This site on a bacterial N-acetylglucosaminylphosphatidylinositol deacetylase poses a problem of mixed chemistry. Its helices expose nonpolar side chains close to charged and polar ones, so a binder has to cover a greasy surface without leaving buried polar groups unpaired.

Target sequence: MKQRVLVVAPHPDDETLGCGGTLLKHKTRGDDIFCLFITNVFVCDGYSEETVACRQSEIETVVKTYGIEKTLKLDLPASKLDTVALVNLVGSIREIFMAVKPSVVYIPGRNDIHSDHTITFAASVSALKSFRCPFVRRVLMYETISETEFAPPLSCSGFTPNSFSDISEYLEQKIAIMKIYNNELCEHPFPRSVNNIRALATFRGATAGVTYAESFMLLRETW

Starting minibinder, 89 residues: GKTAEEIIELVEGMSKDEVIEEMAKEIEEEYEGPGELASLIKDFLKDNKGKTANEILQTALNQFRDMPLDEYADIVLGVDLVMVALAKQ

Folding the sequences together gives this model.
């Protein structure tokens, strides 16, 4: 059965860091893929015109590579989601859910050092709780290198994956896609390195009994 | 659901406690929030008196992250909503 899949990305690149291999697997299965980008970079927020233009070109290339049907953007200021009334963010996300009617939704981790991720998580969960989103059958929380692993090490709030996507056939393409985002990767021991992306996939793969995996916390499923 | 602007209009002229009760009611009705949400918000704000609205949001995001998912989202939303409404009065 063809699925309608939506990934909620606080920043452009989160969709690939957390879900890149899994999105490629959805594409291969013929699923309709949607991506909602919550924030962007803007000159009025202190980014150079060159940075803004590059990010836009990078997003367009990545979207095309995943075969994404429609790019959805809220265009809120990066690193400043705490300045947005949360109820307005919830409303905006819910409108997207109602328009797309996804059956599978991927959301960022709540156990993350980046407040944009935590705020997006809280808003997404609120948007999904409504009886108005019965079409959503699965909700998965993804992890991101250099953000999830730097969260305070609290025992009951950690990322404890219970759902694993075999991405053995997709890891190299995930890495290639990450390279489209200029300056997001550096050499090891930088946390966002090709080496570390492969290491995380290897580690999660071993847990799942496959060569490479992306892992998730399955938050809700109705079947 | 209501925008922040619509909610601010709804609670115009209300006391702090009345705003908290109305915001909790809105969340309980719109998002199937837990009973006792108003009490939780009141207790949380009392314990965090003197903090800025932004500090209160950050504290809530951190403090409640060990709660069940739905409760976490409701409390954080409720706290933020109350702070937005009170700041505009």
């Amino acid at each position: 059965m063809k699925q309608r899949v939506l990934v909620v990305a606080p920043h452009p690149d989160d969709e690939t860091l957390g879900c890149g291999g899994t999105l490629l697997k959805h594409k291969t299965r013929g699923d309709d893929i949607f991506c909602l980008f919550i924030t962007n970079v803007f000159v009025c927020d202190g980014y150079s015109e060159e940075t803004v233009a590059c990010r836009q070109s990078e997003i367009e290339t990545v979207v095309k590579t995943y075969g994404i049907e429609k790019t959805l953007k809220l265009d809120l200021p990066a690193s400043k989601l705490d300045t947005v009334a949360l109820v307005n963010l919830v409303g905006s996300i819910r409108e997207i859910f109602m328009a797309v009617k996804p059956s599978v939704v991927y959301i960022p981790g709540r156990n993350d050092i980046h407040s944009d991720h935590t705020i997006t998580f809280a808003a997404s969960v609120s948007a999904l709780k409504s009886f108005r989103c019965p079409f959503v059958r699965r909700v998965l929380m993804y992890e991101t290198i250099s953000e999830t692993e730097f969260a305070p090490p609290l025992s009951c709030s950690g990322f404890t994956p219970n759902s694993f996507s075999d991405i053995s056939e997709y890891l190299e393409q995930k890495i290639a896609i990450m390279k489209i985002y200029n300056n997001e990767l550096c050499e090891h021991p930088f946390p966002r390195s090709v080496n570390n992306i492969r290491a995380l996939a290897t580690f999660r793969g071993a847990t799942a009994g496959v060569t490479y995996a992306e892992s998730f916390m399955l938050l809700r499923e109705t079947w | 659901g209501k925008t922040a602007e619509e909610i601010i209009e709804l609670v115009e002229g209300m006391s702090k406690d009345e705003v908290i009760e109305e915001m909790a009611k809105e969340i309980e009705e719109e998002y199937e929030g837990p009973g006792e949400l108003a009490s939780l918000i009141k207790d949380f704000l009392k314990d965090n008196k003197g903090k800025t609205a932004n500090e209160i949001l950050q504290t809530a995001l951190n403090q409640f992250r060990d709660m069940p998912l739905d409760e976490y989202a409701d409390i954080v939303l409720g706290v933020d909503l109350v702070m937005v409404a009170l700041a505009k009065q």

All structures and binding changes here are computed, and none has been checked by experiment. Each mutant carries substitutions in the working design, the best binder up to that point.

## Mutant 1

Binder Leu69 rests against the target's Phe121 and Leu219. What does shortening it with L69V do?

The substitution is predicted to improve binding and enters the working design. Val69 keeps both partners and adds target Val125. Elsewhere, binder Tyr72 gains contact with target Arg110, while binder Arg65 leaves target Ser157. The compact, branched valine may fit this nonpolar patch more closely.

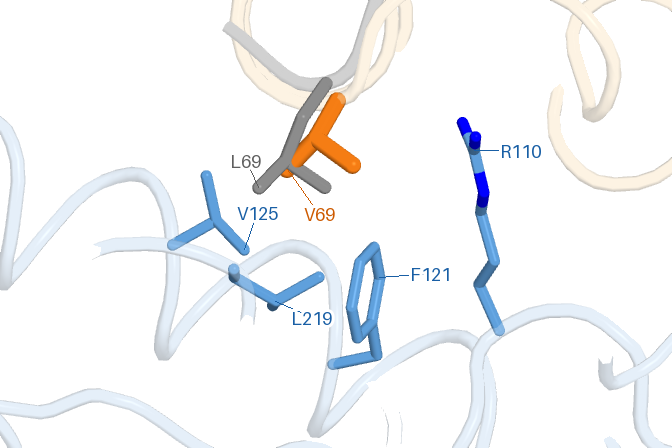
L69V near target Phe121, Val125 and Leu219, with the old side chain gray, the new one orange and target residues blue. Dashes in these pictures mark polar contacts in a single prediction; some don't hold up in repeat predictions, and the text doesn't count them.

## Mutant 2

Binder Glu5 grazes target Asn88, and the backbone of Arg65 hydrogen-bonds to target Arg110. Asp80 bonds to the backbone of target Leu86, and Leu81 covers target Val87. How do E5A, R65Y, D80E and L81Y fare together?

They come out far behind in the prediction, with no reliable binding pose. Larger residues at 80 and 81 might disturb a close fit, but no single substitution can be blamed.

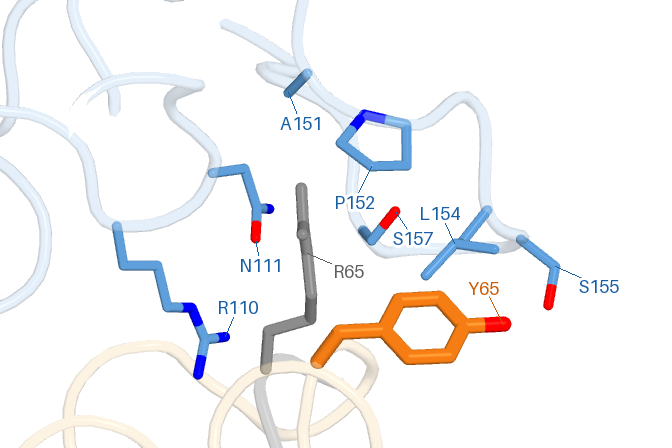
R65Y laid onto the earlier pose, near target Arg110, Leu154 and Ser157.

## Mutant 3

Binder Glu30 forms a salt bridge with target Arg94. Glu32 brushes target Lys129, Asp70 lies against that lysine, and Ala73 meets target Val125. What follows from E30D, E32Q, D70Q and A73V?

The set is predicted to impair binding severely. Asp30 pairs with target Lys129 and Arg132 instead of Arg94, Gln32 has no stable partner, and Gln70 makes only faint contact. Val73 reaches target Ala122, Val125 and Ser126, but binder Tyr31 loses its hold on Ser126 and its bond to Lys129. The rearranged polar network may cost more than the added packing returns.

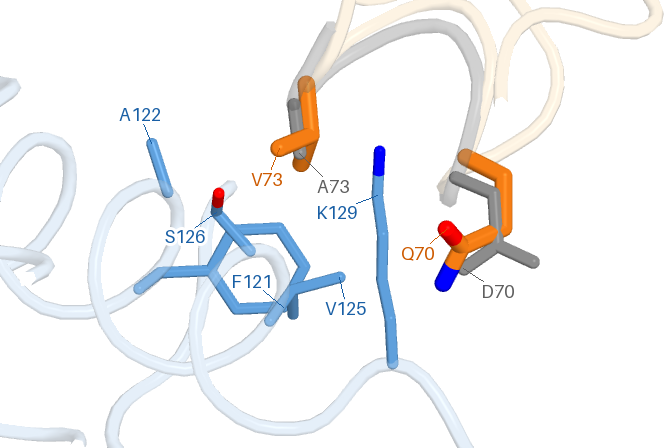
A73V and D70Q beside target Ala122, Val125, Ser126 and Lys129.

## Mutant 4

Ile7, in the binder's first helix, leans on target Val87. What is the effect of I7W?

This mutant falls far behind in the prediction. Despite its size, Trp7 only skims Val87. That small contact change hardly explains the result; perhaps the bulky ring fits poorly among the binder's own helices.

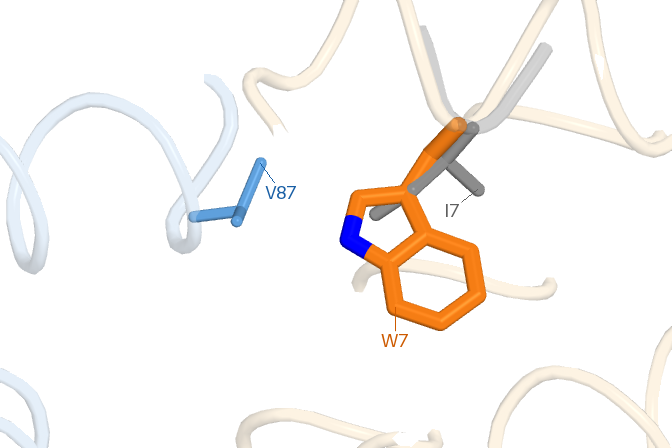
I7W next to target Val87.

## Mutant 5

Binder Gln58 hydrogen-bonds to target Asp82, the backbones of Arg65 and Met67 bond to target Arg110, and Val84 sits against target Ala85. Where do Q58L, R65L, M67L and V84L leave the design?

It comes out ahead in the prediction, and all four leucines join the working design. Both backbone bonds survive, and Leu65 also lies against target Arg110 and Asn111. Leu58 and Leu84 touch the target only lightly, and binder Ile7 loses its packing against target Val87. Removing a positive charge beside Arg110 plausibly helps, although that substitution is not tested alone.

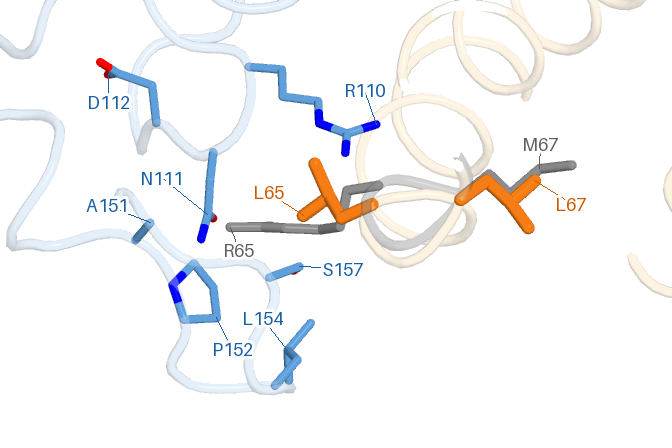
R65L and M67L near target Arg110, Asn111 and Ser157.

## Mutant 6

Binder Asp66 hydrogen-bonds to target Ser157, Tyr72 contacts target Arg110 and Phe121, Ala73 meets target Val125, and Val76 grazes target Leu86 and Ala122. What happens with D66T, Y72M, A73Y and V76M?

Together they are predicted to impair binding greatly, and the binder cannot be placed with confidence. A tyrosine in the space of an alanine could crowd the target helix, though the other substitutions may contribute.

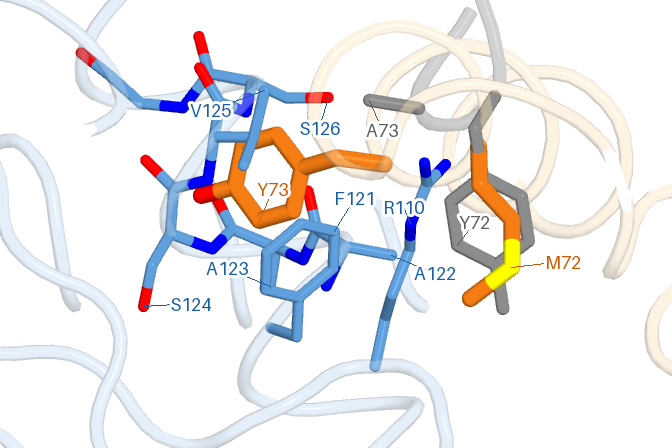
A73Y and Y72M laid onto the earlier pose, near target Arg110, Phe121 and Val125.

## Mutant 7

The backbone of binder Ala4 bonds to target Asn88, and Glu32 brushes target Lys129 and Phe131. Asp74 forms a salt bridge with that lysine, while Leu77 covers target Leu86 and Val87. How does the combination A4P, E32R, D74W and L77F compare?

It lands far behind in the prediction and yields no trustworthy pose. Several causes are plausible: proline has no backbone NH to donate, tryptophan cannot form the salt bridge, and arginine brings positive charge toward Lys129.

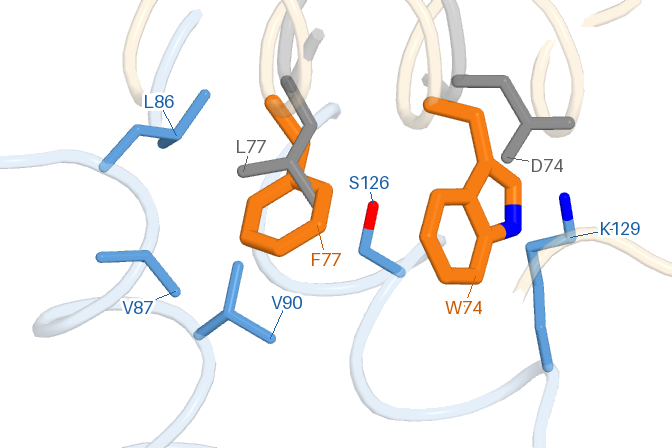
L77F and D74W laid onto the earlier pose, near target Leu86, Val87 and Lys129.

## Mutant 8

Binder Leu58 skims target Asp82 and Ser115, and Leu61 rests on target Thr118 and Ile119. Asp70 meets target Lys129, and Tyr72 meets target Arg110 and Phe121. What do L58Y, L61S, D70L and Y72F do?

They are predicted to impair binding sharply, leaving the pose uncertain. One possible contributor is serine, which is small and polar and so a poor replacement for leucine's nonpolar surface.

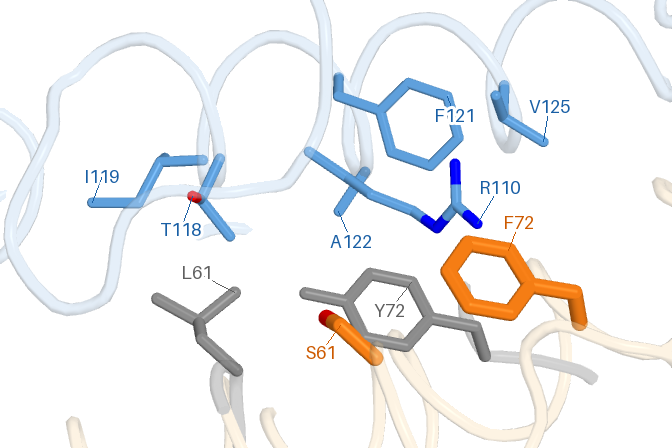
Y72F and L61S with target Arg110, Thr118, Ile119 and Phe121.

## Mutant 9

Binder Glu30 now pairs with target Arg94 and Arg132. Asp70 and Asp74 engage target Lys129, and Tyr72 lies against target Arg110 and Phe121. What comes of E30Q, D70G, Y72W and D74E?

The prediction puts this mutant far behind. Gln30 and Gly70 retain only glancing contacts, although Glu74 keeps a salt bridge to Lys129. Trp72 adds target Thr118 and Ala122, but binder Leu65 and Leu67 lose their backbone bonds to Arg110. The lost polar interactions probably outweigh the larger ring's coverage.

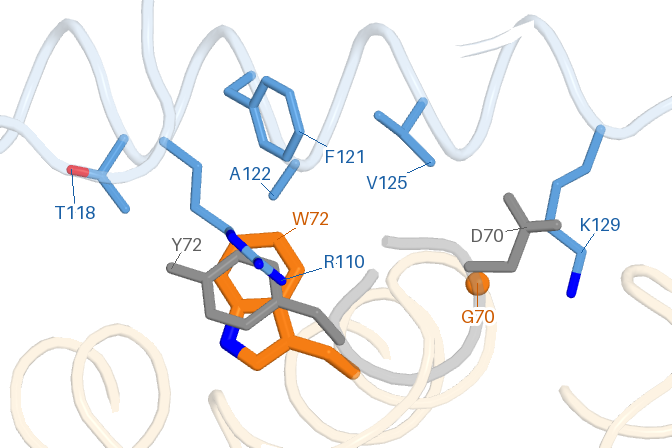
Y72W and D70G with target Arg110, Thr118, Phe121 and Lys129.

## Mutant 10

Binder Leu61 contacts target Thr118 and Ile119, and the Leu67 backbone bonds to target Arg110. Val69 sits on target Phe121 and Val125, and Asp74 pairs with target Lys129. How do L61H, L67A, V69L and D74E fare?

They are predicted to impair binding heavily. His61 trades target Ile119 for Ile113, and Leu69 trades target Phe121 for Leu219. Ala67 and Glu74 make no lasting contact, and binder Tyr31 and Asn54 also lose interactions. Since Glu74 keeps its bridge in mutant 9, a broader shift of the interface seems likely.

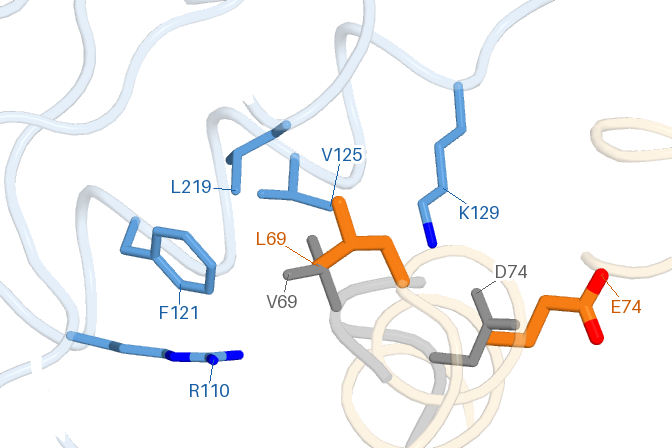
V69L and D74E near target Phe121, Val125, Lys129 and Leu219.

## Mutant 11

Binder Glu30 makes salt bridges with target Arg94 and Arg132. What does E30M do alone?

It comes out far behind in the prediction. Met30 settles against target Ser130 and both bridges vanish, while binder Val76 gains target Ala122. Negative charge appears important here, and the shorter aspartate of mutant 3 hints that reach may matter too.

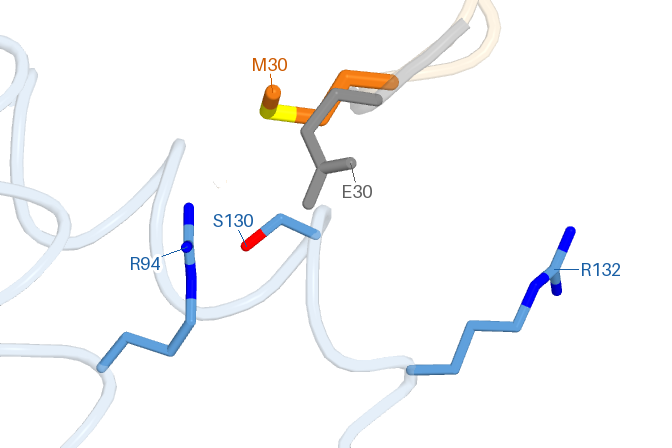
E30M among target Arg94, Ser130 and Arg132.

## Mutant 12

Glu32, in a binder loop, only brushes target Lys129 and Phe131. What is the result of E32T?

The substitution is predicted to impair binding strongly. Thr32 has no consistent partner. Binder Glu30 gains contact with target Lys129 but loses its bridge to Arg94, and binder Tyr31 comes away from target Val90 and Ser126. Glu32 may therefore act indirectly, by keeping its neighbors in position.

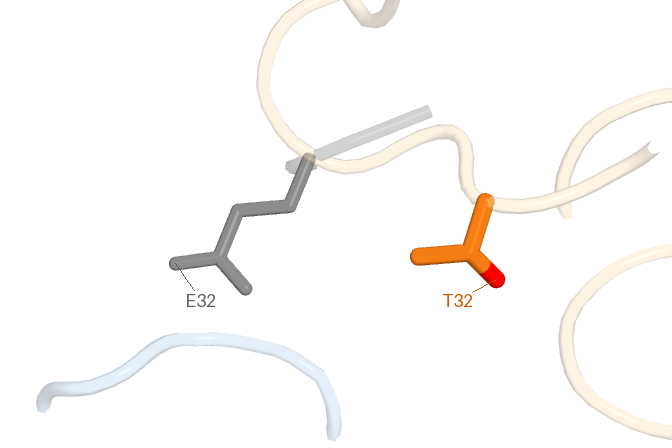
E32T with the old binder laid onto the new pose and no target residue near enough to draw.

## Mutant 13

Binder Leu57 lies against target Asp82. Leu65 and Leu67 bond to target Arg110 through their backbones, and Tyr72 contacts that arginine and target Phe121. What follows from L57F, L65A, L67V and Y72H?

The mutant ends up far behind in the prediction, without a dependable pose. Shrinking three side chains around Arg110 may remove support for the binder loop, but their effects cannot be separated.

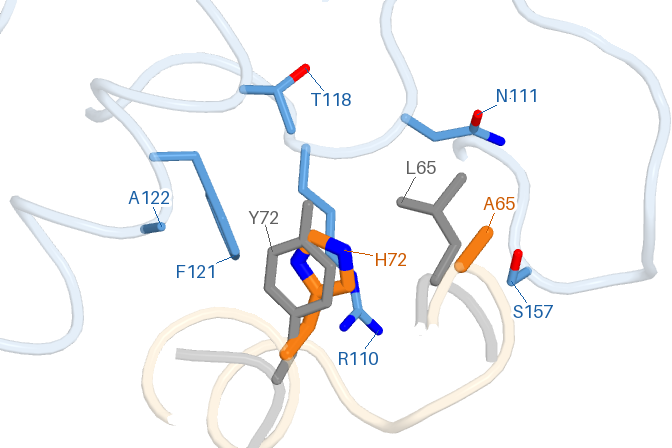
Y72H and L65A laid onto the earlier pose, near target Arg110, Asn111 and Phe121.

## Mutant 14

Besides its backbone bond to target Arg110, binder Leu65 nestles against that residue and target Asn111. How does its isomer compare in L65I?

Predicted binding is essentially unchanged, so the working design keeps leucine. Ile65 holds on to Arg110, gives up Asn111 and adds a backbone bond to target Ser157, while binder Asp66 bonds to the backbone of target Cys156. These gains and losses seem to cancel.

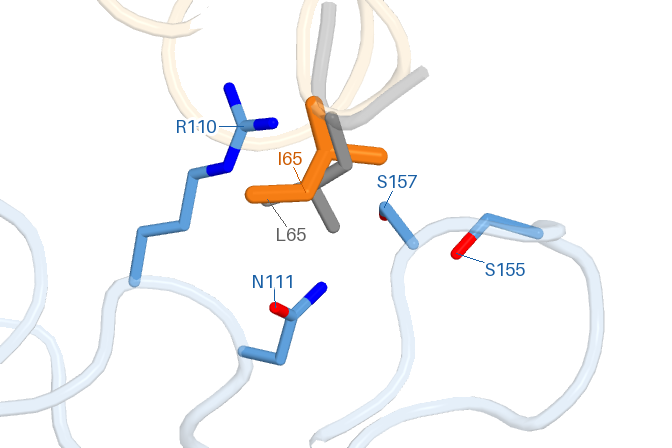
L65I beside target Arg110, Asn111 and Ser157.

## Mutant 15

Binder Asp80 touches target Leu86 and hydrogen-bonds to its backbone. What does D80V do in this largely nonpolar neighborhood?

It is predicted to impair binding severely, and no convincing pose emerges. Valine's side chain cannot accept a hydrogen bond, so it may leave a target backbone NH without a partner.

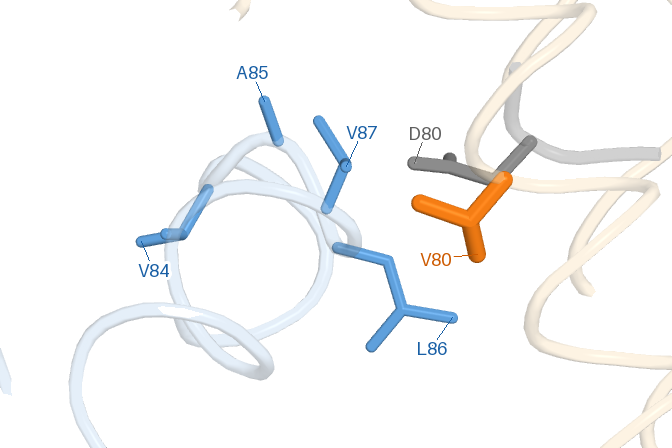
D80V laid onto the earlier pose, near target Ala85, Leu86 and Val87.

## Mutant 16

Leu84, in the binder's fifth helix, lightly touches target Ala85 and Val87. What happens with L84P?

The design drops far behind in the prediction, and its placement is uncertain. Valine and leucine are both accommodated here, so the likely cause is proline's disruption of the helix that also carries binder Leu77, Asp80 and Leu81.

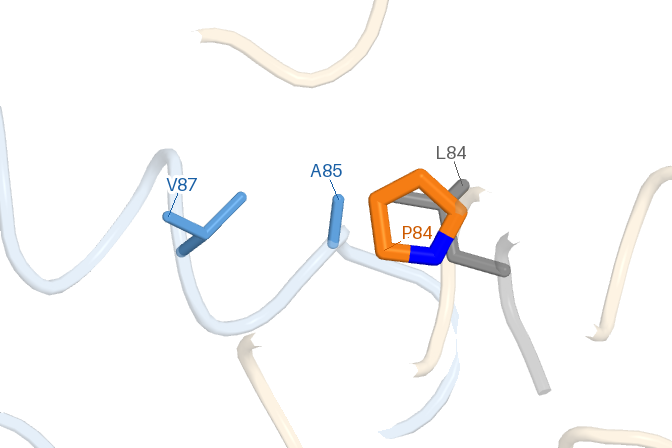
L84P laid onto the earlier pose, beside target Ala85 and Val87.

## Mutant 17

Binder Leu57 rests against target Asp82. How does L57F fare by itself?

It comes out about level in the prediction and is not carried forward. Phe57 keeps Asp82 and also reaches target Leu86 and Ile119, yet the extra contacts bring no clear benefit. This suggests that L57F alone does not account for the result of mutant 13.

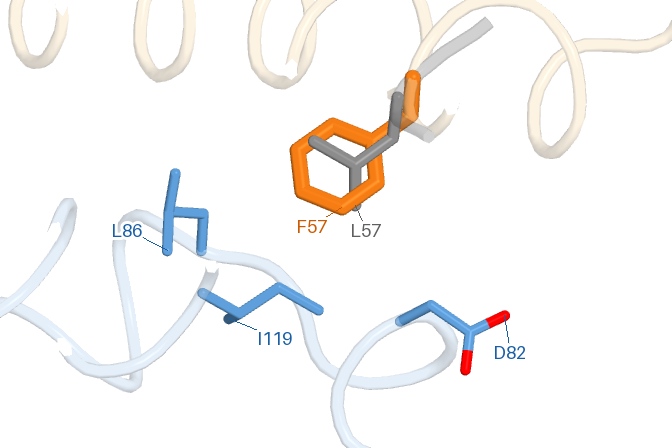
L57F with target Asp82, Leu86 and Ile119.

## What the target wants

The best design overall is mutant 5, which carries Q58L, R65L, M67L, L69V and V84L and comes out far ahead of the start in the prediction.

Its sequence: GKTAEEIIELVEGMSKDEVIEEMAKEIEEEYEGPGELASLIKDFLKDNKGKTANEILLTALNQFLDLPVDEYADIVLGVDLVMLALAKQ

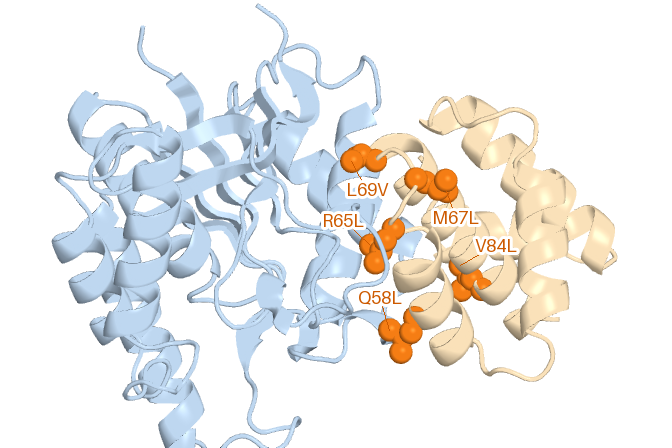
The whole final complex, with the target pale blue, the binder pale orange and side chains that differ from the start as orange spheres.

The predictions favor a closely fitted nonpolar center. Compact valine is preferred to leucine at binder position 69, against target Phe121 and Val125. The best design also keeps Leu61 on target Thr118 and Ile119, Tyr72 on target Arg110 and Phe121, small Ala73 on target Val125, and Leu77 and Leu81 around target Val87, although these positions are changed only in groups. Position 57 accepts leucine or phenylalanine.

Around that center, the predictions favor specific polar partners. Single substitutions support Glu30 facing target Arg94 and Arg132, Asp80 at the backbone of target Leu86, and Glu32, which may steady binder Glu30 and Tyr31. The evidence for Asp74 opposite target Lys129 is less direct. Beside target Arg110, the favored loop bonds through its backbone at 65 and 67, with leucine or isoleucine at 65.

The changes to avoid, by these predictions, are removing those acidic side chains, placing tryptophan at binder position 7, and interrupting the fifth helix with proline. Added packing is a poor trade when it costs salt bridges or backbone hydrogen bonds.